Mutating a minibinder against a DUF1573 domain-containing protein

The target was a DUF1573 domain-containing protein from Chitinophagaceae.

Target sequence: MKKLLLLASLFIGVNAFSQAPAPAQEVTPIKFEEVKHSFGQVPQSIPVTTSFTFKNTSDKPVIIENATAECGCTTPEYPKTPILKGQTGVIKVTYNAANQGKFTKNVHVKVAAVQQPVLLTIDGEVVPKKS

Starting binder sequence: SEFERRMAEFLDQAEQLIDFIVDLKEEGELTEDIKRRILEHFRELFEKYGVPEELRREVMRIAREEMQQ

Nothing was measured experimentally; every structure and every effect described here was a computer prediction.

Variant 1 introduced D23→P and R37→K into the starting binder, the first template (the best design so far). D23, on helix 1, had formed a salt bridge with target K60. R37, on helix 2, had rested against target I63 and K80 and hydrogen-bonded to the backbone of target I64, E65 and K80. With these mutations, recognition of the target was predicted to deteriorate sharply. No reliable pose emerged. Proline may have disrupted the helix, and lysine probably could not reproduce arginine's spread of hydrogen bonds.

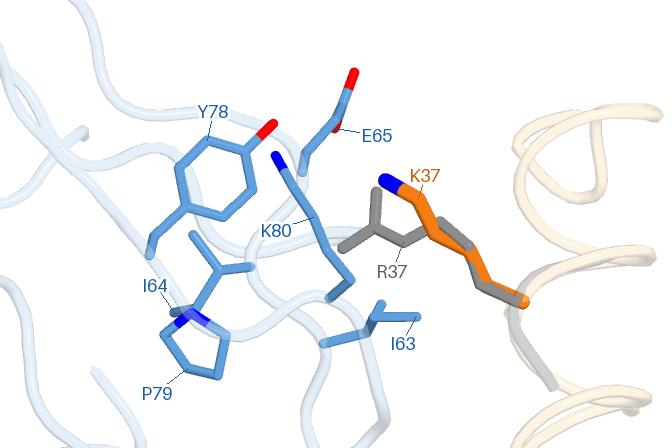
R37→K, with the variant superimposed on the template's pose, showing the old side chain in gray, the new in orange, and target I63, I64, E65, Y78, P79 and K80 in blue. Throughout, dashed lines are the polar contacts of just the one model drawn; the text goes by what most predictions agree on, which may be fewer bonds.

Variant 2 changed the same two contact residues of the starting binder, using D23→Y and R37→E. Predicted binding was far poorer, and the binder could not be placed with confidence. Tyrosine cannot form a salt bridge and glutamate cannot donate hydrogen bonds to backbone carbonyls, so either could have contributed.

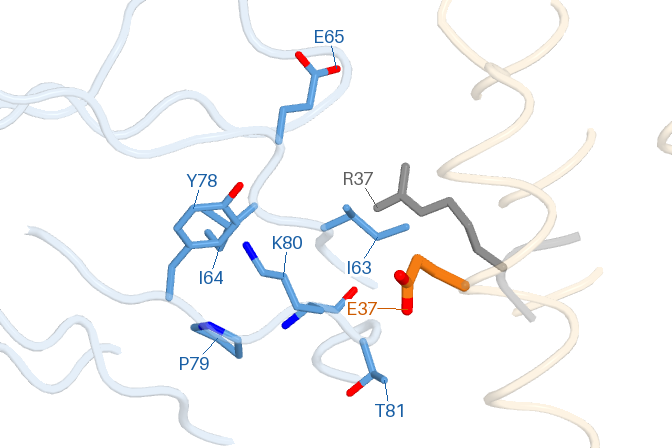
R37→E beside target I63, I64, E65, Y78, P79, K80 and T81.

Variant 3 carried M7→I and E26→L, at helix 1 positions with no consistent target contact. In the prediction, the changes seemed to hurt. Neither new residue engaged the target, although binder I38 now met target I63. The contacts did not explain the decline.

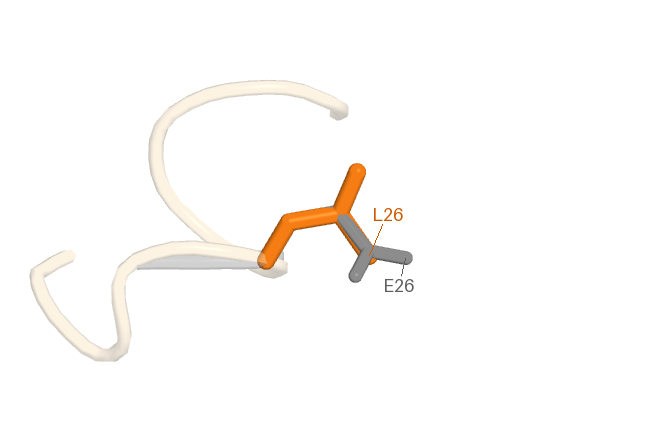
E26→L, with the template superimposed on the new pose and no target residue near enough to draw.

Variant 4 combined A14→W on helix 1 with E44→Q on helix 2. A14 had made no lasting contact, and E44 had only grazed target T81. The pair was computed to reduce affinity. Q44 still grazed T81, while W14 lay against target F11 and the binder shifted. The bulky ring may have favored a less suitable placement, in which binder R37 lost its hydrogen bond to target K80.

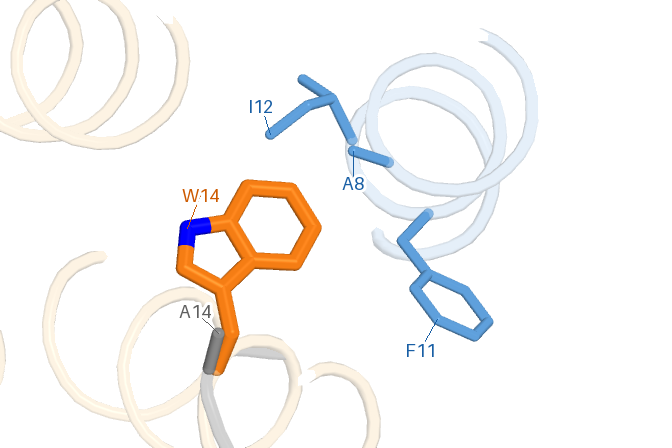
A14→W near target A8, F11 and I12, with the template superimposed on the new pose.

Variant 5 paired D23→P, at the salt bridge to target K60, with E26→D, outside the interface. The model suggested much lower affinity than before. Neither new residue held a target contact, and the binder moved. Its E27, E29 and I38 gained contacts with target A113, K110 and I63, respectively, but its R37 lost those with target I63 and E65. Proline lacks the backbone NH that a helix needs, so distortion of helix 1 was a plausible cause.

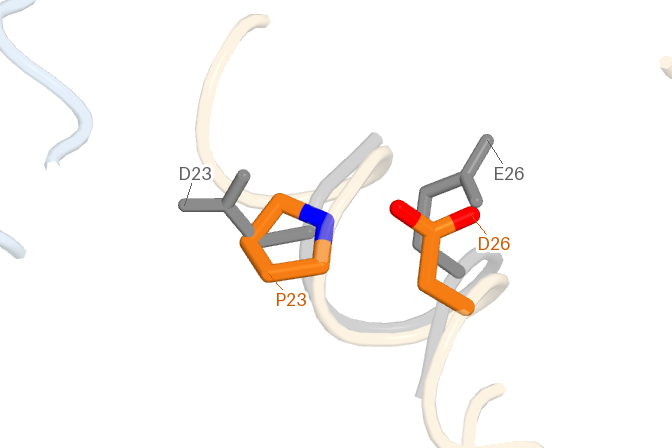
D23→P and E26→D, with the template superimposed on the new pose and no target residue within drawing range.

Variant 6 contained L11→E and R37→F. L11, on helix 1, had brushed target L4, while R37 had bonded to the target backbone. This sequence was predicted to bind far more loosely, and it gave no dependable pose. Phenylalanine offers bulk but no side-chain hydrogen bonds, which suggested that position 37 needed more than packing.

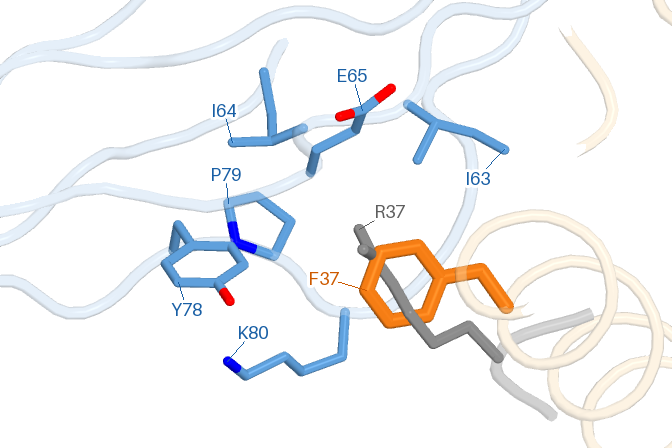
R37→F beside target I63, I64, E65, Y78, P79 and K80.

Variant 7 made L11→A, at the same peripheral position, and F20→Y on helix 1. F20 had sat against target P61, V62, I63 and P82. With both in place, recognition was expected to deteriorate. In a shifted pose, A11 met target F11, and Y20 hydrogen-bonded to the backbone of target I63 but left P82. The added hydroxyl may have drawn the ring out of a better nonpolar fit.

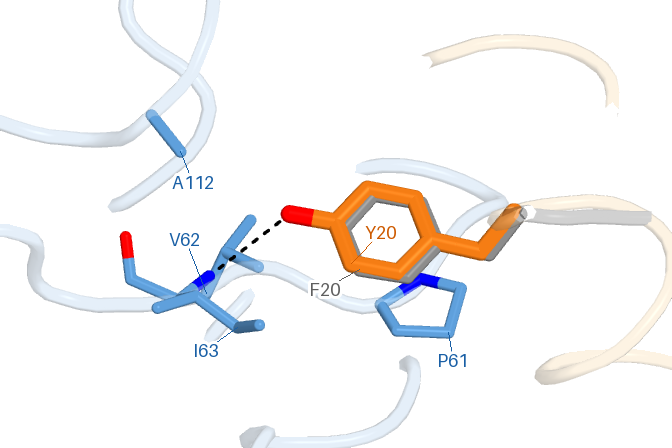
F20→Y among target P61, V62, I63 and A112, with the template superimposed on the new pose.

Variant 8 joined Q16→E on helix 1 to E66→Y on helix 3. Q16 had touched target P61 and K85 and bonded to the K85 backbone; E66 had no regular partner. Binding was predicted to be poorer. E16 kept those contacts and added target L84, but the binder shifted, separating its F20 from target V62 and breaking its R37 hydrogen bond to target K80. These changes offered no clear explanation.

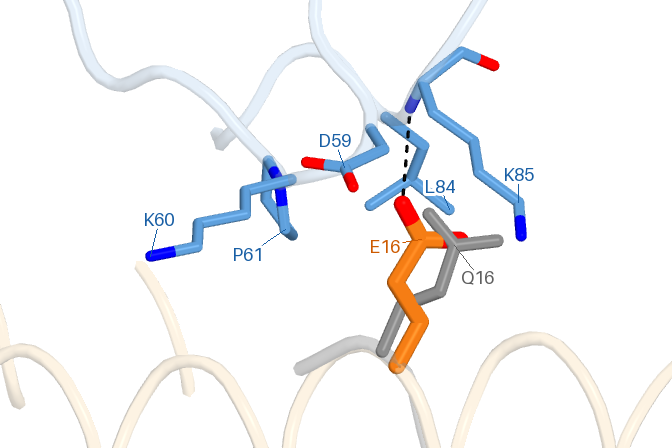
Q16→E with target D59, K60, P61, L84 and K85.

Variant 9, still built on the starting binder, placed I34→K and E40→M on helix 2. I34 had leaned on target I63, and E40 had made no stable contact. The changes seemed to help predicted binding, and this variant became the template. K34 kept the I63 contact and M40 reached target T81. As the pose adjusted, binder Q13 bonded to target Q87, binder Q16 met target L84, and binder E29 no longer sat near target E65. Added packing and less repulsion between acidic groups could both have contributed.

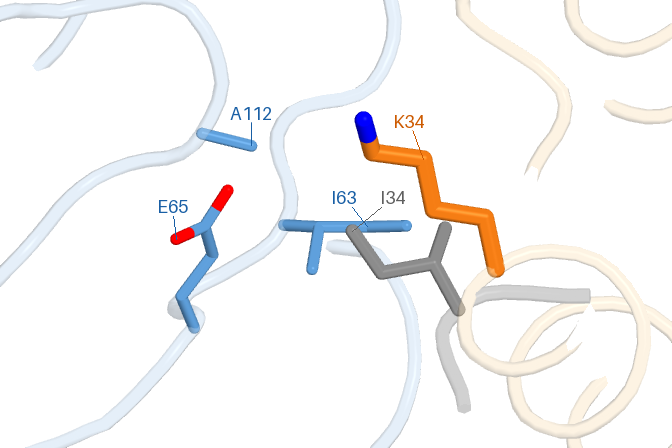
I34→K beside target I63, E65 and A112.

Variant 10 introduced L17→K on helix 1 and H41→F on helix 2. Both original residues had contacted target P82 and L84, and H41 had also touched target T81 and bonded to the P82 backbone. In the modelled complex, the pair was strongly affinity-reducing. No trustworthy pose remained. A charge against this nonpolar patch, a larger ring in a tight space, or both may have been responsible.

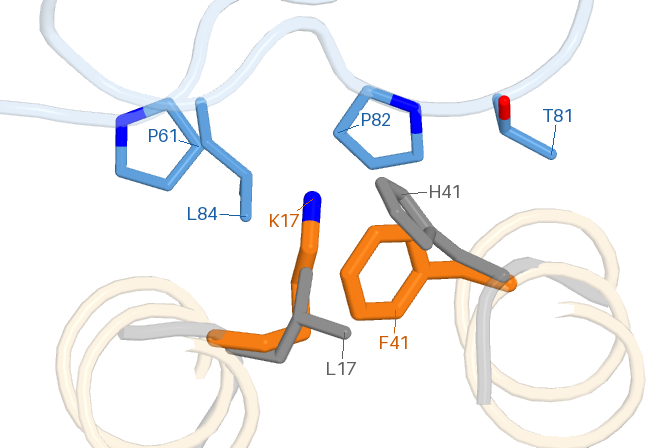
H41→F and L17→K near target P61, T81, P82 and L84, with the variant superimposed on the template's pose.

Variant 11 carried R36→E and H41→G on helix 2. R36 had not engaged the target, whereas H41 had lain across target T81, P82 and L84. The model suggested higher affinity than before, and both mutations entered the template. G41 only skimmed T81 and P82, but binder E44 now hydrogen-bonded to target T81 and binder L45 reached target L84. Removing bulk may have let the helix settle against the target loop, although the charge reversal at position 36 could also have mattered.

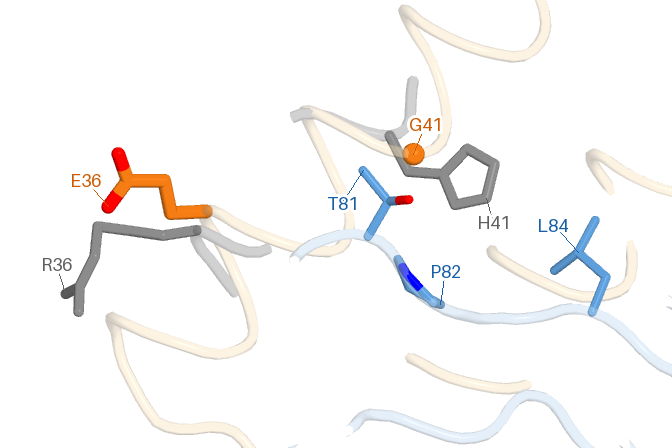
H41→G and R36→E with target T81, P82 and L84.

Variant 12 made K34→R and E44→D. In the new template, K34 had touched target I63 and formed a salt bridge with target E65, while E44 had bonded to target T81. The sequence was predicted to bind about as tightly, so the template was kept. R34 retained I63 without the salt bridge, the shorter D44 hardly reached T81, and binder L45 left target L84. None of the lost contacts appeared essential.

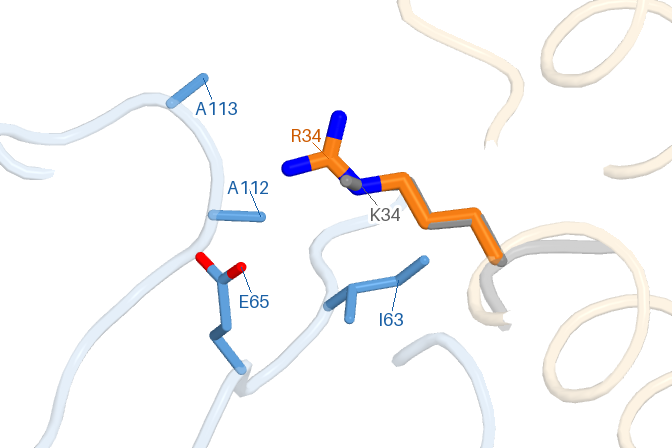
K34→R beside target I63, E65, A112 and A113.

Variant 13 combined M40→W with E44→Q. M40 had rested on target K80 and T81, next to the E44 hydrogen bond. Recognition was expected to continue essentially unaltered, and neither mutation was adopted. Both new residues preserved their predecessors' contacts, though binder L45 again lost target L84. Position 40 apparently had room for a large ring without much use for it.

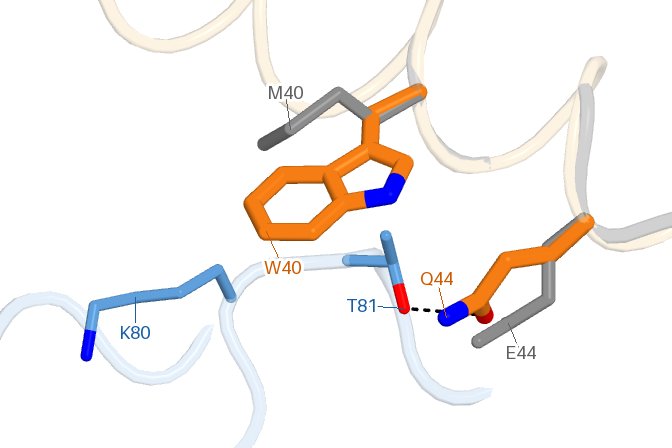
M40→W and E44→Q against target K80 and T81, with the template superimposed on the new pose.

Variant 14 carried L17→V and, on helix 2, L45→Y. Both leucines had touched target L84, and L17 had also reached target P82. Modelled binding was poorer. The pose shifted, and both new residues still met L84, but V17 fell short of P82. Valine's shorter reach was a plausible cause, though the larger tyrosine might also have displaced the binder.

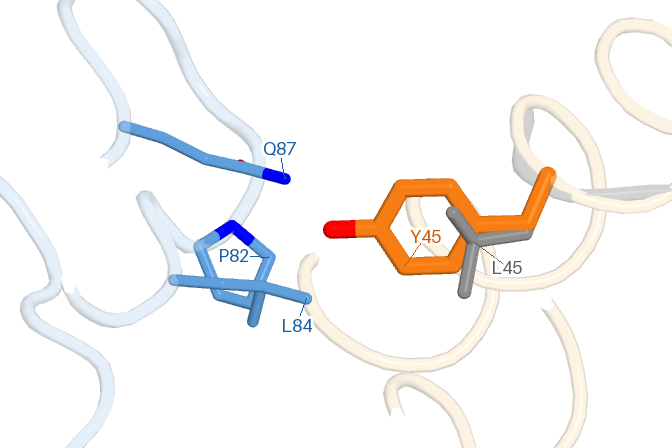
L45→Y near target P82, L84 and Q87, with the template superimposed on the new pose.

Variant 15 introduced R37→E and E44→N. R37 had lain against target I63 and K80 and bonded to the backbone of target I64 and E65; E44 had bonded to target T81. The changes seemed to hurt predicted binding badly. E37 kept only the K80 contact, N44 scarcely met T81, and binder L45 lost target L84. Since variant 12 had tolerated similar losses at positions 44 and 45, the missing arginine was the likelier cause.

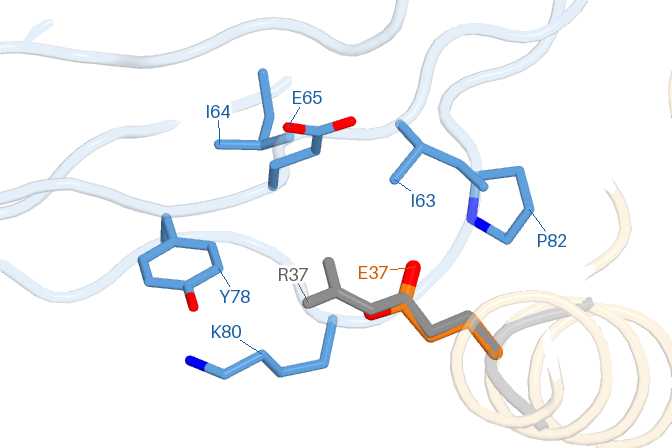
R37→E among target I63, I64, E65, Y78, K80 and P82.

Variant 16 paired Q13→Y on helix 1 with E44→S. Q13 had contacted target L84, and E44 target T81. The pair was computed to be roughly affinity-neutral and was not carried forward. Y13 kept L84 and hydrogen-bonded to target Q87, while S44 lost hold of the target. Either the gain offset the loss or neither mattered much.

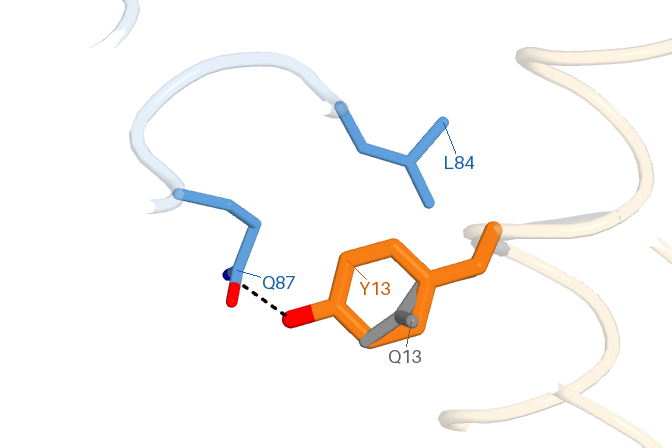
Q13→Y beside target L84 and Q87, with the template superimposed on the new pose.

Variant 17 made M40→A and E44→M, replacing two residues that had touched target T81, with M40 also on target K80. The model left affinity about where it was, and the template stood. Both new side chains merely brushed T81, suggesting that close packing there was dispensable in this template.

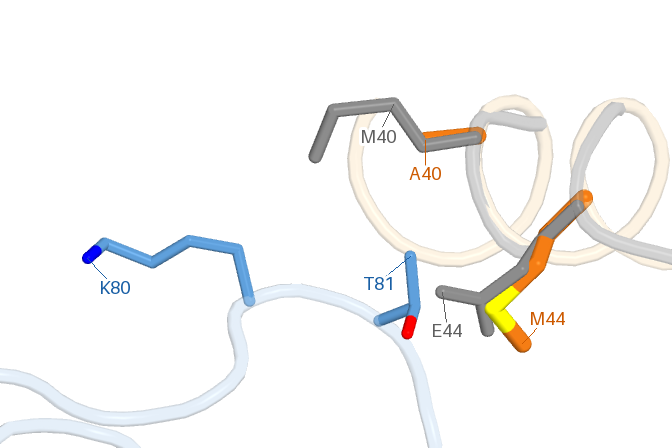
M40→A and E44→M with target K80 and T81.

Variant 18 contained Q13→F and F20→P. Q13 had rested on target L84, and F20 on target P61, I63 and P82. This sequence was predicted to bind much more loosely, with no credible pose. Position 13 had already accepted an aromatic ring, so the likelier cause was proline, which removed the F20 ring and may have bent helix 1.

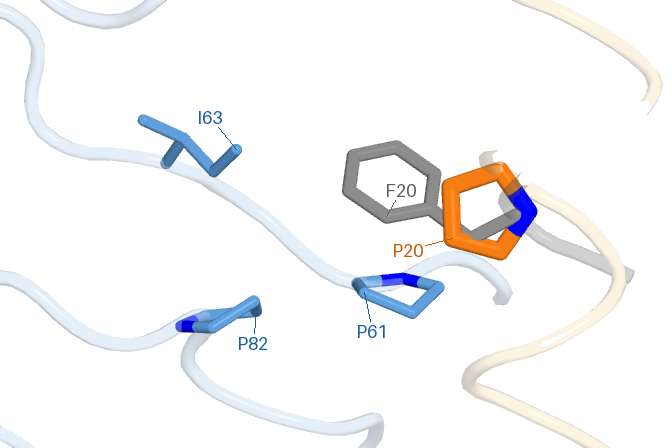
F20→P near target P61, I63 and P82, with the variant superimposed on the template's pose.

Variant 19 placed E44→A and K48→E on helix 2. E44 had bonded to target T81, and K48 had lightly touched target Q87. Recognition was expected to stay much the same, and the template was retained. Neither new residue kept a target contact, again suggesting that this edge of the interface contributed little.

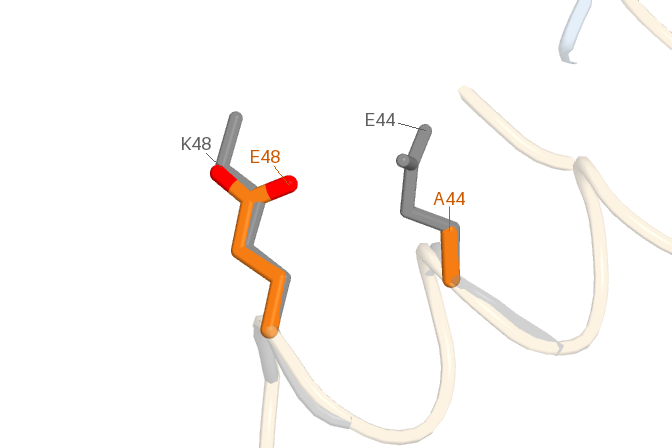
E44→A and K48→E, with the template superimposed on the new pose and no target residue close enough to show.

The best design was variant 11, carrying I34→K, R36→E, E40→M and H41→G. Its interface was modelled with confidence, and its predicted binding was far better than that of the starting binder.

Final binder sequence: SEFERRMAEFLDQAEQLIDFIVDLKEEGELTEDKKERILMGFRELFEKYGVPEELRREVMRIAREEMQQ

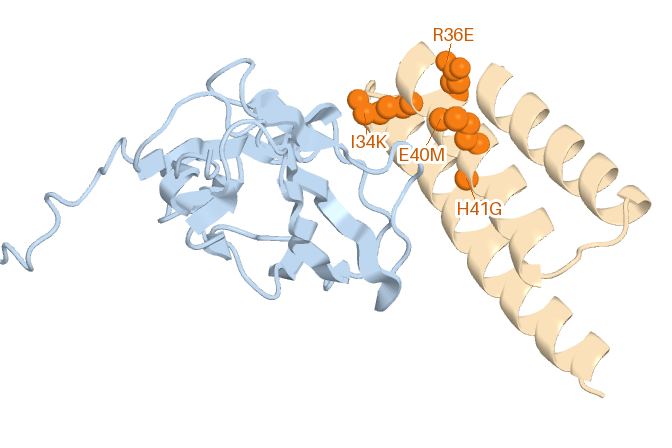
The whole final complex, with the target in pale blue, the binder in pale orange and the side chains that differ from the start as orange spheres.

The predictions favored a binder whose first two helices covered the target stretches P61 to E65 and K80 to K85. Because mutations always came in pairs, individual roles remained inferences. Binder R37 appeared central, donating hydrogen bonds to the backbone of target I64 and E65; every variant with lysine, glutamate or phenylalanine there fared far worse. On helix 1, the predictions favored phenylalanine at 20 against target P61, I63 and P82, leucine at 17 spanning target P82 and L84, and neutral glutamine at 16 bonding to the backbone of target K85.

Around that core, they favored a long, positively charged residue at binder position 34, near target I63 and E65, and glycine at 41, which arrived together with glutamate at 36. Binder positions 40 and 44 accepted varied side chains, position 13 accepted tyrosine, and the contact of binder L45 with target L84 seemed optional. The changes to avoid, by these predictions, were replacing R37, putting proline in helix 1, adding a hydroxyl at 20, placing a charged or shorter residue at 17, and putting a larger ring at 41.